The target is the HTH gntR-type domain-containing protein from Dactylosporangium, possibly one domain of a longer protein.

Target sequence: MPADNNGDDRPEWERVAAGLRARIKAGQPGDRLPSIAELGAEYGVGATTVKMAISHLRATGEVRTRRGMGTFIPSGPADAAGD

The starting binder is an antibody Fv, with heavy-chain residues prefixed H: and light-chain residues L:, each chain numbered sequentially from its first residue: VH: DVQLQESGPSLVKPSQTLSLTCSVTGDSISNGAWSWIRKFPGNRLEYMGYVDEEEDIYYNPSLKSRISITRDTSKNQYYLDLNSVTTEDTATYYCANIRYGYWGQGTLVTVSA VL: DIVLTQSPATLSVTPGNSVSLSCRASQSVEDLLHWYQQKSHESPRLLIKAASERMSGIPSRFSGSGSGTDFTLSINSVETEDFGMYFCQQTYTPNITFGGGTKLEIK

Computed backbone of the complex, before any changes:
């Protein structure tokens, strides 16, 4: 999705979340996603907006955060389930 | 097995603060996001918000000025504070982890003079 | 907010027959629509995640389909333990919303 999406009236964090979801579909389990700063620059939004998007994706299990290492695509259902 | 259990008062007076505790067993609340959800009479469900492992929070905008969700990882508990309640806050309150679909049994809180 | 409209409100069925429950979203939620069952005096139980992913331990007679705005939960050959309330939930946005529910009851 383009960073400057004319006519897109979704909230900024929703547009960031949609972009992250597209990357997850295109990527591989274990891939590291761009940093908060990189996403902010890419989407033209503040860090708070990016953190909100990542926090939501973490809450739903669509991403994982490893403290000090960044945000990652989960390694599969077993990893997401915690079994 | 992961289990979530709500505790707190069943009756709260209008204008007071509703305070609930969720006790979690079988998993650490240091990981993941931990939510509060309520069900009104008539079966309408409302997502209230969460606190997560990074201490990030989300609050439903309809509650944003009244709600606080916090946690204590040493007790493996997280909490709901809802200020200035009215009778419209009467509901069954659930703690939940949305990622896995785990919910507590729910606790009915009645707000009545 | 994304409104989820479930229909019908009540569905009466004879065990052994098949049923479909509808959930319609006011805007696209992609595949981030989930189905819960809640029986009297029990916690909600997640049946189907992400429109079609049946959760571990859920009988194969339950299946989900749809994407975008129109979603269906199907129960093939309803059994007596299936009666109860069914809710859809979207997690496309942080302001998570639920449908009003469909009560599945014995005919």
């Amino acid at each position: 999705m383009p960073a400057d999406n004319n006519g897109d009236d979704r909230p900024e964090w929703e547009r960031v979340a949609a972009g992250l979801r597209a990357r997850i579909k295109a990527g591989q389990p274990g891939d590291r996603l761009p940093s908060i700063a990189e996403l902010g620059a890419e989407y033209g939004v503040g860090a708070t907006t990016v953190k909100m998007a990542i926090s939501h994706l973490r809450a739903t299990g669509e991403v994982r955060t490893r403290r000090g290492m960044g945000t990652f695509i989960p390694s599969g259902p077993a990893d997401a389930a915690g079994d | 097995d992961v289990q979530l259990q709500e505790s707190g008062p069943s009756l709260v007076k209008p204008s007071q603060t509703l305070s609930l505790t969720c006790s979690v067993t079988g998993d650490s609340i240091s990981n993941g996001a931990w939510s509060w959800i309520r069900k009104f009479p008539g079966n309408r469900l409302e997502y209230m918000g969460y606190v997560d492992e990074e201490e990030d929070i989300y609050y439903n905008p309809s509650l944003k000025s009244r709600i606080s969700i916090t946690r204590d990882t040493s007790k493996n508990q997280y909490y709901l504070d809802l200020n200035s309640v009215t009778t419209e806050d009467t509901a069954t309150y659930y703690c939940a982890n949305i990622r896995y679909g785990y919910w507590g049994q729910g606790t009915l809180v009645t707000v009545s003079a | 907010d994304i409104v989820l409209t479930q229909s019908p409100a009540t569905l009466s069925v004879t065990p052994g027959n098949s049923v479909s429950l509808s959930c319609r979203a006011s805007q696209s939620v992609e595949d981030l629509l989930h189905w819960y069952q809640q029986k009297s005096h029990e916690s909600p139980r997640l049946l189907i995640k992400a429109a079609s992913e049946r959760m571990s331990g859920i009988p194969s007679r339950f299946s989900g389909s749809g994407s975008g705005t129109d979603f269906t939960l199907s129960i093939n050959s309803v059994e007596t333990e299936d009666f109860g309330m069914y809710f859809c939930q979207q997690t496309y946005t942080p302001n998570i919303t639920f449908g009003g529910g469909t009560k599945l009851e014995i005919k």

Every structure and every binding outcome described here is computed, not measured.

Incorporating L:L32->I, L:T91->I and L:Y92->W together is predicted to reduce affinity severely relative to the starting design, which is the first incumbent. L:L32, in CDR-L1, packs against target R21. In CDR-L3, the backbone of L:T91 hydrogen-bonds to target R21 and H56, while L:Y92 reaches target R10 with its side chain and R21 with its backbone. The mutant has no reliable predicted pose, so none of these contacts can be traced further. Tryptophan is bulkier than tyrosine and lacks its hydroxyl, which may disturb the contact with R10, but the three mutations are not separated. The incumbent stays.

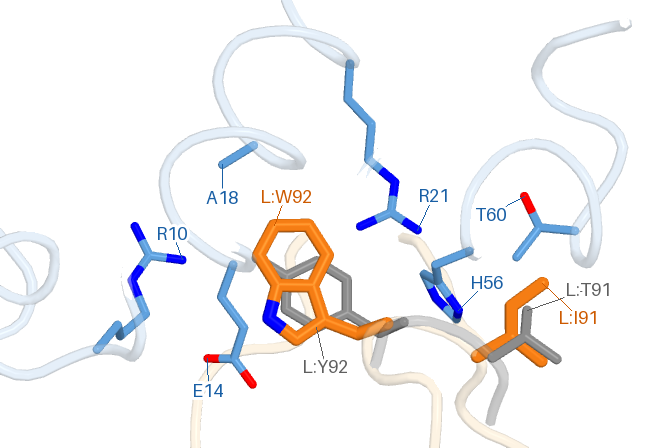
L:Y92->W and L:T91->I, with the old side chains in gray, the new ones in orange and target residues, including R10, R21 and H56, in blue. Dashes in these pictures mark polar contacts in a single prediction; the text goes by what most predictions agree on, which may be fewer bonds.

The H:Y50->F, H:D52->F, L:L32->W variant is predicted to lose a great deal of affinity for the target. In the incumbent, two CDR-H2 residues serve the target's polar groups: H:Y50 hydrogen-bonds to S55 and packs on S55 and A59, and H:D52 hydrogen-bonds to S55 and forms a salt bridge with R58. L:L32 again lies against R21. The mutant gives no dependable pose. Phenylalanine can neither pair with R58 nor hydrogen-bond through its side chain, a probable part of the loss, though the larger tryptophan at L:32 may share the blame. The incumbent is unchanged.

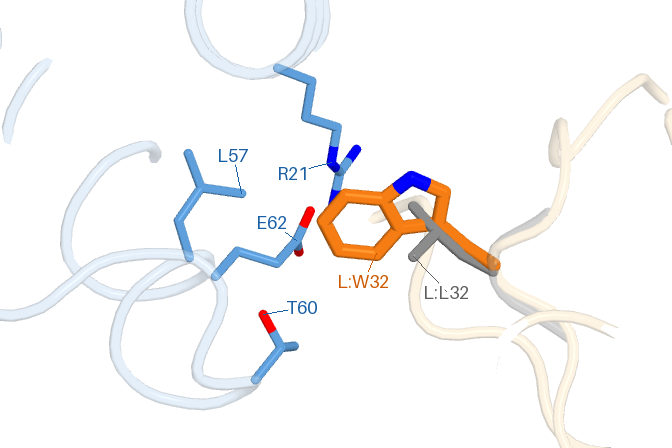
L:L32->W laid onto the earlier design's pose, near target R21, L57, T60 and E62.

H:R99->E combined with L:P94->Q appears, in the model, to impair binding to the target greatly. H:R99, in CDR-H3, shares a backbone-to-backbone hydrogen bond with target A59, packs on T60 and G61, and sits close to the like-charged R64. L:P94, in CDR-L3, packs on target W13 and H56. No pose of the mutant can be trusted. The contacts do not explain the result: a glutamate might have been expected to suit R64 better than an arginine does. The mutant is set aside.

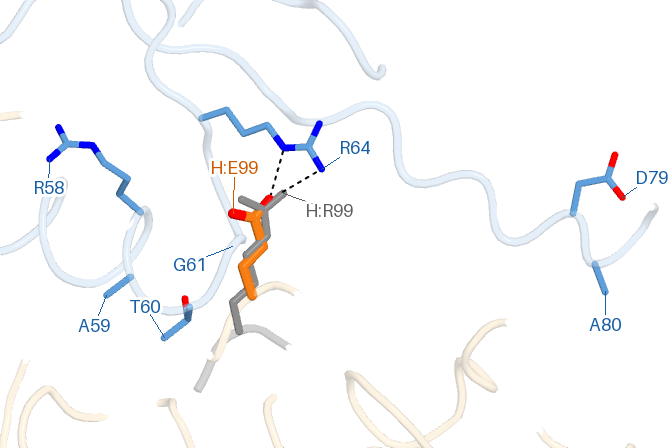
H:R99->E in CDR-H3, with target A59, T60, G61 and R64 among the residues drawn.

As for L:P94->E, a single mutation, the binder is predicted to end up binding far worse. The incumbent's proline is a compact, nonpolar residue resting on target W13 and H56. Glutamate is longer and negatively charged, and the model finds no convincing pose for it. Placing a charge against the nonpolar face of W13 is a plausible cause. Because nothing else changes, the predicted loss belongs to this mutation. The incumbent remains the starting design.

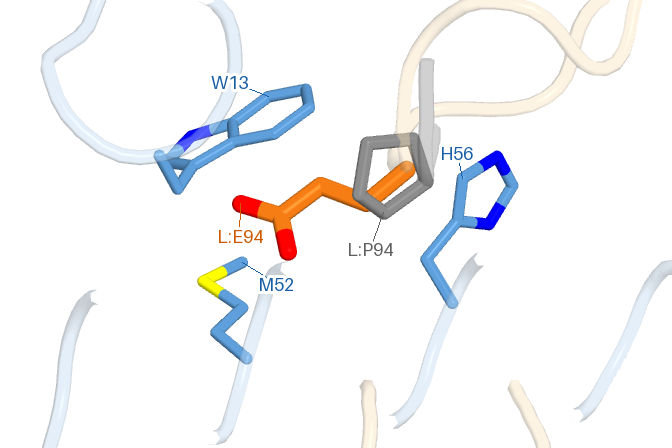
L:P94->E laid onto the earlier design's pose, beside target W13, M52 and H56.

In this model, H:I98->R, H:R99->K and H:Y100->F together appear to leave the binder much worse at binding the target. All three lie in CDR-H3. H:I98 makes only marginal contact with target A59, H:R99 holds the A59 backbone and covers T60 and G61, and H:Y100 packs on A81. The mutant's pose is too uncertain to compare. A long, charged arginine replacing isoleucine at H:98 may be hard to accommodate, but this mutant cannot show which change does the damage. The incumbent stands.

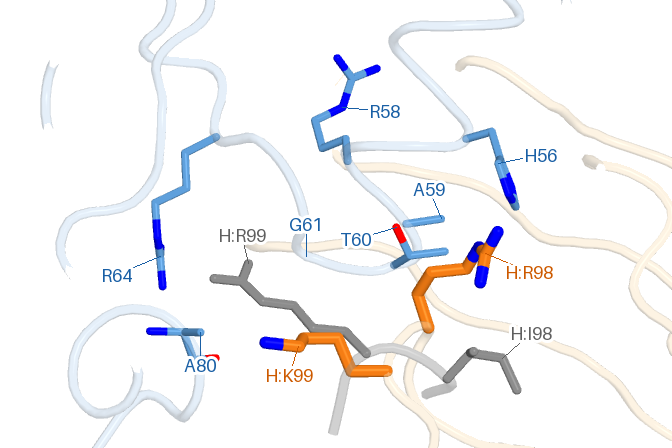
H:R99->K and H:I98->R laid onto the earlier design's pose, near target A59, T60, G61 and R64.

Incorporating H:Y100->V, L:L32->D and L:P94->Q is predicted to reduce affinity severely. The incumbent's H:Y100 packs on target A81, L:L32 on R21, and L:P94 on W13 and H56. Once more no credible pose emerges. Valine is much smaller than tyrosine and may cover A81 poorly. Aspartate at L:32 would bring a negative charge towards the positive R21, so charge alone gives no reason for failure there. The three effects remain entangled, and the incumbent is kept.

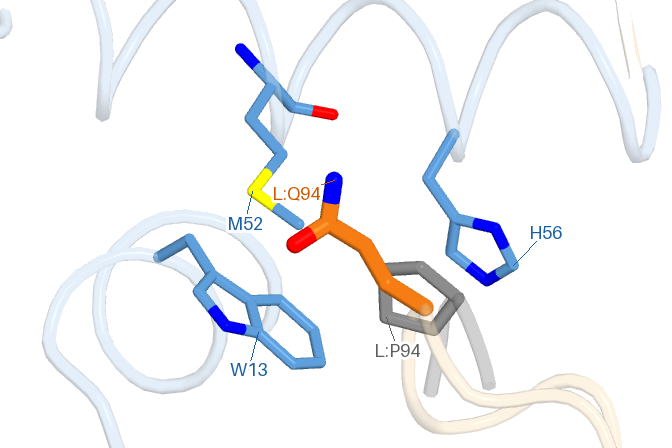
L:P94->Q laid onto the earlier design's pose, beside target W13, M52 and H56.

The H:R99->K variant is predicted to gain affinity for the target. Lysine keeps the backbone hydrogen bond with target A59 and the packing on T60 and G61. What disappears is the close approach of like charges between H:R99 and target R64, and relief of that repulsion probably accounts for the gain. As the only mutation here, it also suggests that H:R99->K was not by itself the cause of the earlier CDR-H3 triple mutant's failure. This mutant becomes the incumbent.

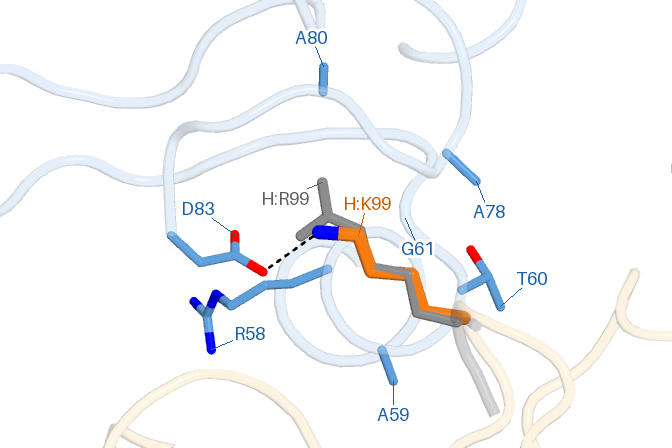
H:R99->K in CDR-H3, with target A59, T60, G61 and A80 among the residues drawn.

L:P94->W appears, in the model, to impair binding to the target greatly. The proline of the incumbent packs on target W13 and H56. Tryptophan is also nonpolar, but far larger, and its mutant yields no pose worth interpreting. Excess bulk in a closely packed spot is the likeliest reason. This is again a single mutation, so the predicted loss is its own. The H:K99 design remains the incumbent.

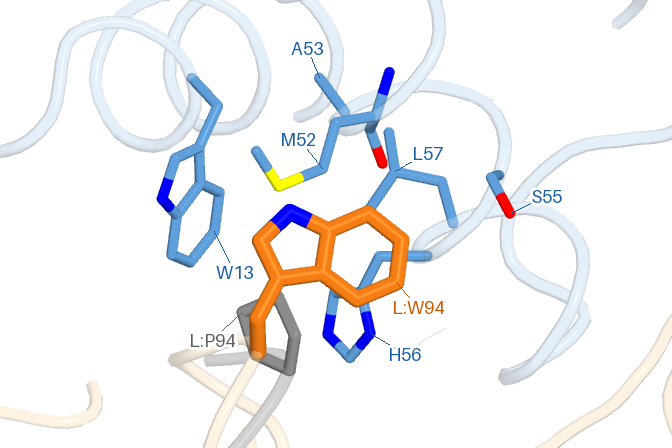
L:P94->W laid onto the earlier design's pose, near target W13, M52, S55 and H56.

As for L:Y92->H with L:P94->L, the binder is predicted to end up binding about as well as before. L:H92 retains the backbone hydrogen bond to target R21 but gives up the packing of L:Y92 on E14. L:L94 still packs on W13 and H56, as the proline does. Elsewhere, H:K99 loses its backbone hydrogen bond with A59. Leucine is nonpolar and moderate in size, which may be why this position tolerates it. With no predicted gain, the incumbent is retained.

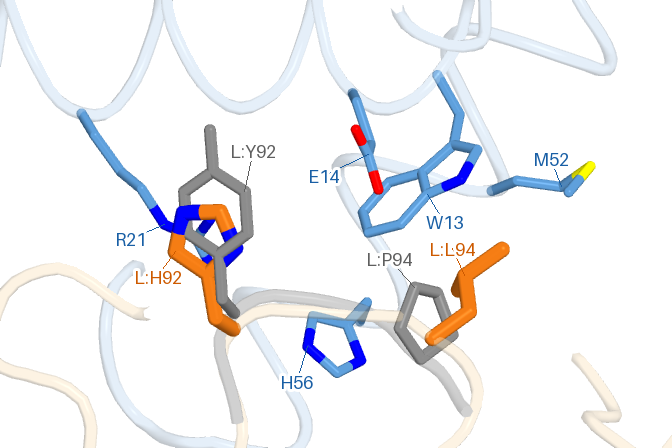
L:Y92->H and L:P94->L in CDR-L3, with target W13, E14, R21 and H56 among the residues drawn.

In this model, H:Y50->F, H:E54->Q and H:K99->H together appear to leave the binder worse at binding the target. H:F50 still packs on target S55 and A59 but loses the hydrogen bond to S55. H:Q54 packs on R58 where H:E54 had a salt bridge with R67. H:H99 keeps its packing on T60 and G61 and gains a side-chain hydrogen bond to the T60 backbone, yet the backbone pairing with A59 is gone. The lost polar contacts probably outweigh the new one, though their shares are unknown. The incumbent does not change.

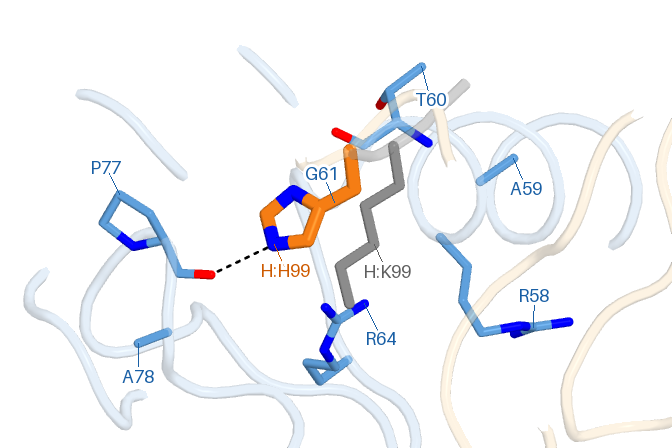
H:K99->H in CDR-H3, with target A59, T60, G61 and R64 among the residues drawn.

Incorporating H:D56->I and L:L32->K is predicted to boost affinity. In the incumbent, H:D56, in CDR-H2, packs only on target S55; H:I56 packs on both S55 and M52. L:K32 still lies along R21, despite the like charge, and adds packing and a salt bridge with E62. L:Y92 also comes to pack on R21. A nonpolar side chain beside M52 and a positive one beside E62 are both sensible matches, but the gain cannot be divided between them. This double mutant is the new incumbent.

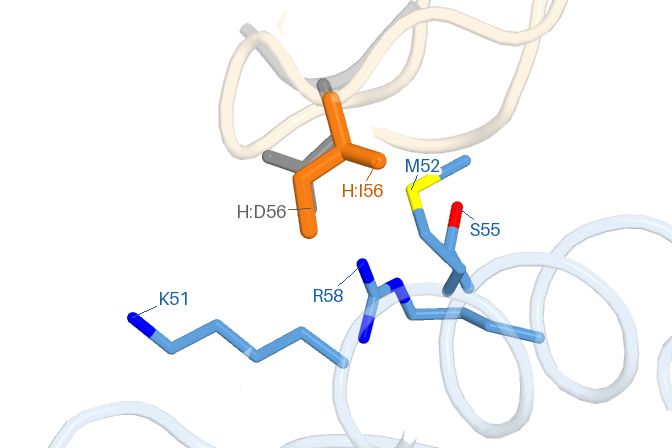
H:D56->I in CDR-H2, near target K51, M52, S55 and R58.

The H:E54->D, L:P94->Q variant is predicted to lose a great deal of affinity for the target. H:E54 forms a salt bridge with target R58 in the incumbent, and L:P94 packs on W13 and H56. The mutant has no settled pose. Aspartate keeps the negative charge on a shorter side chain, so it may fall short of R58, but the accompanying change at L:94 prevents a firm assignment. The incumbent holds.

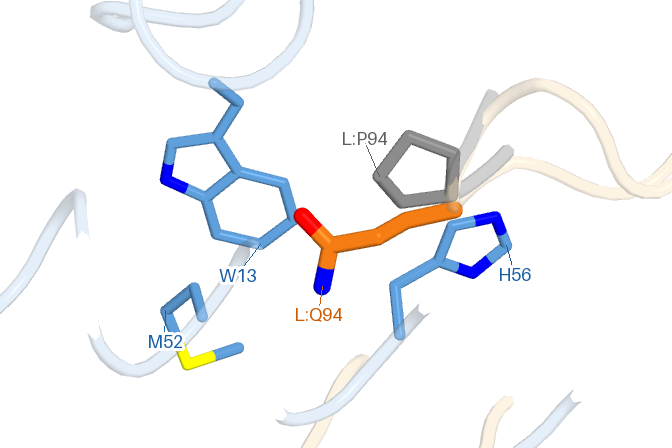
L:P94->Q laid onto the earlier design's pose, beside target W13, M52 and H56.

H:N31->D, L:P94->Q and L:N95->P together appear, in the model, to improve binding to the target. L:Q94 keeps the packing on target W13 and H56 and adds a hydrogen bond to H56, a natural role for a polar, uncharged side chain. Neither H:31 nor L:95 has a steady target contact before or after. Elsewhere, L:T93 gains a hydrogen bond to E14, H:K99 packs on A80, and H:Y100 hydrogen-bonds to the A81 backbone; L:Y92 loses its packing on R21. L:P94->Q had accompanied only failures until now, so its new partners may matter. The triple mutant becomes the incumbent.

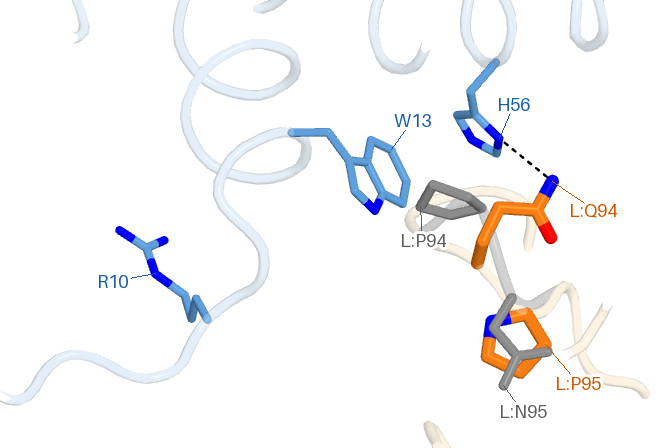
L:P94->Q and L:N95->P in CDR-L3, with target R10, W13 and H56.

As for H:E54->L, the binder is predicted to end up binding about as well as before. In the incumbent, H:E54 has only a glancing contact with target R58, whereas H:L54 packs on it, and the backbone of neighboring H:E53 gains a hydrogen bond to R67. Against this, H:Y100 loses its packing on A81 and its hydrogen bond to the A81 backbone. These gains and losses may roughly cancel. The incumbent is kept.

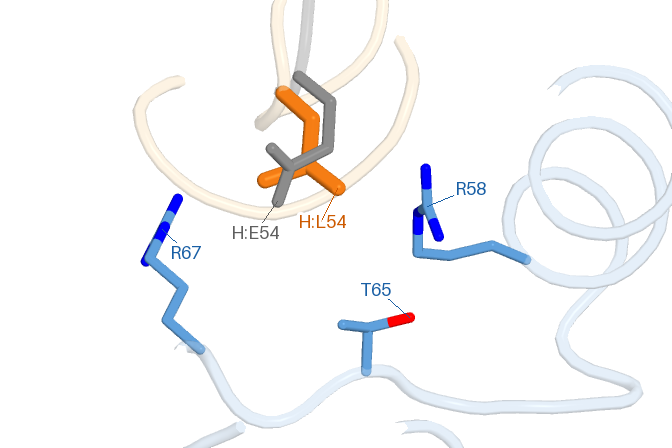
H:E54->L in CDR-H2, near target R58, T65 and R67.

In this model, H:Y50->I, H:K99->F and H:Y100->T together appear to leave the binder worse at binding the target. H:I50 loses every steady contact, including the hydrogen bond to target S55 and the packing on S55 and A59. H:F99 still packs on A59, T60 and G61 but lacks the backbone pairing with A59, and H:T100 no longer touches A80, A81 or G82. The binder also shifts on the target, costing H:D52 its hydrogen bond to S55 while H:E53 gains a salt bridge with R64. Replacing two large aromatic side chains with smaller ones probably loosens the fit. The incumbent is not displaced.

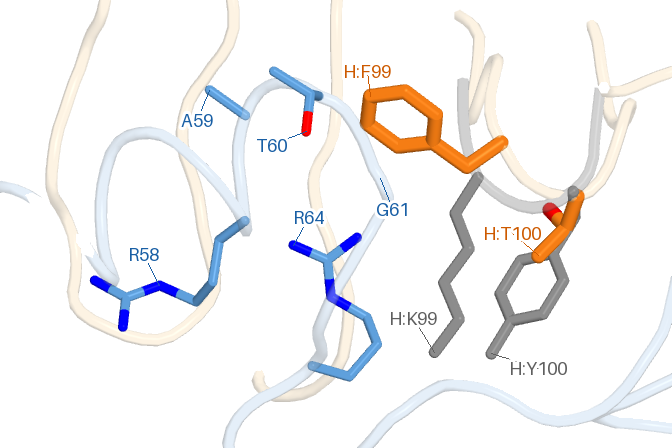
H:K99->F and H:Y100->T, with the old binder laid onto the new pose, near target R58, A59, T60, G61 and R64.

The best design overall is therefore the mutant that introduced H:D31, L:Q94 and L:P95, on top of H:K99, H:I56 and L:K32. It is predicted to bind far better than the starting design: VH: DVQLQESGPSLVKPSQTLSLTCSVTGDSISDGAWSWIRKFPGNRLEYMGYVDEEEIIYYNPSLKSRISITRDTSKNQYYLDLNSVTTEDTATYYCANIKYGYWGQGTLVTVSA VL: DIVLTQSPATLSVTPGNSVSLSCRASQSVEDKLHWYQQKSHESPRLLIKAASERMSGIPSRFSGSGSGTDFTLSINSVETEDFGMYFCQQTYTQPITFGGGTKLEIK

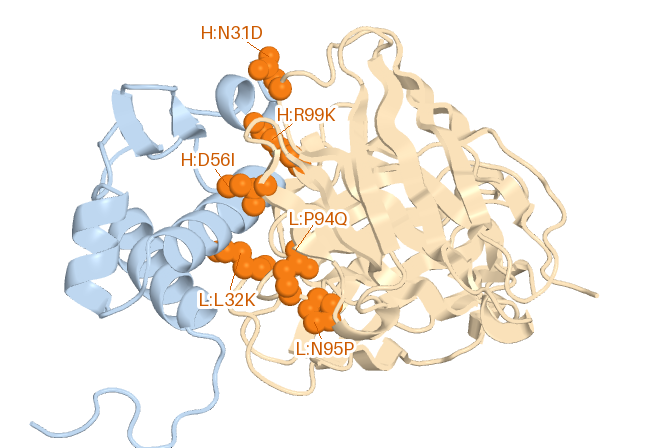
The whole final complex, with the target in pale blue, the binder in pale orange and the side chains that differ from the start as orange spheres.

Taken together, the predictions favor a binder that meets this target with a few well-matched side chains. At H:99 they favor lysine, which covers T60 and G61 while the backbone pairs with A59; glutamate, histidine and phenylalanine all appear in weaker mutants, though never alone. H:50 and H:100 seem to need their tyrosines, for S55 and for A80 and A81 respectively, since every replacement falls in a losing combination. H:D52 suits S55 and R58, and its only tested replacement, phenylalanine, fails in company. A nonpolar residue at H:56, beside M52, and a positive one at L:32, beside E62, are favored as a pair. At L:94, against W13 and H56, the side chain should be uncharged and modest in size: glutamate and tryptophan each fail alone, leucine is tolerated alongside L:H92, and glutamine succeeds only alongside H:D31 and L:P95. The backbones of L:91 and L:92 hold R21, so changes there call for care. H:54 looks more forgiving, as leucine costs nothing overall.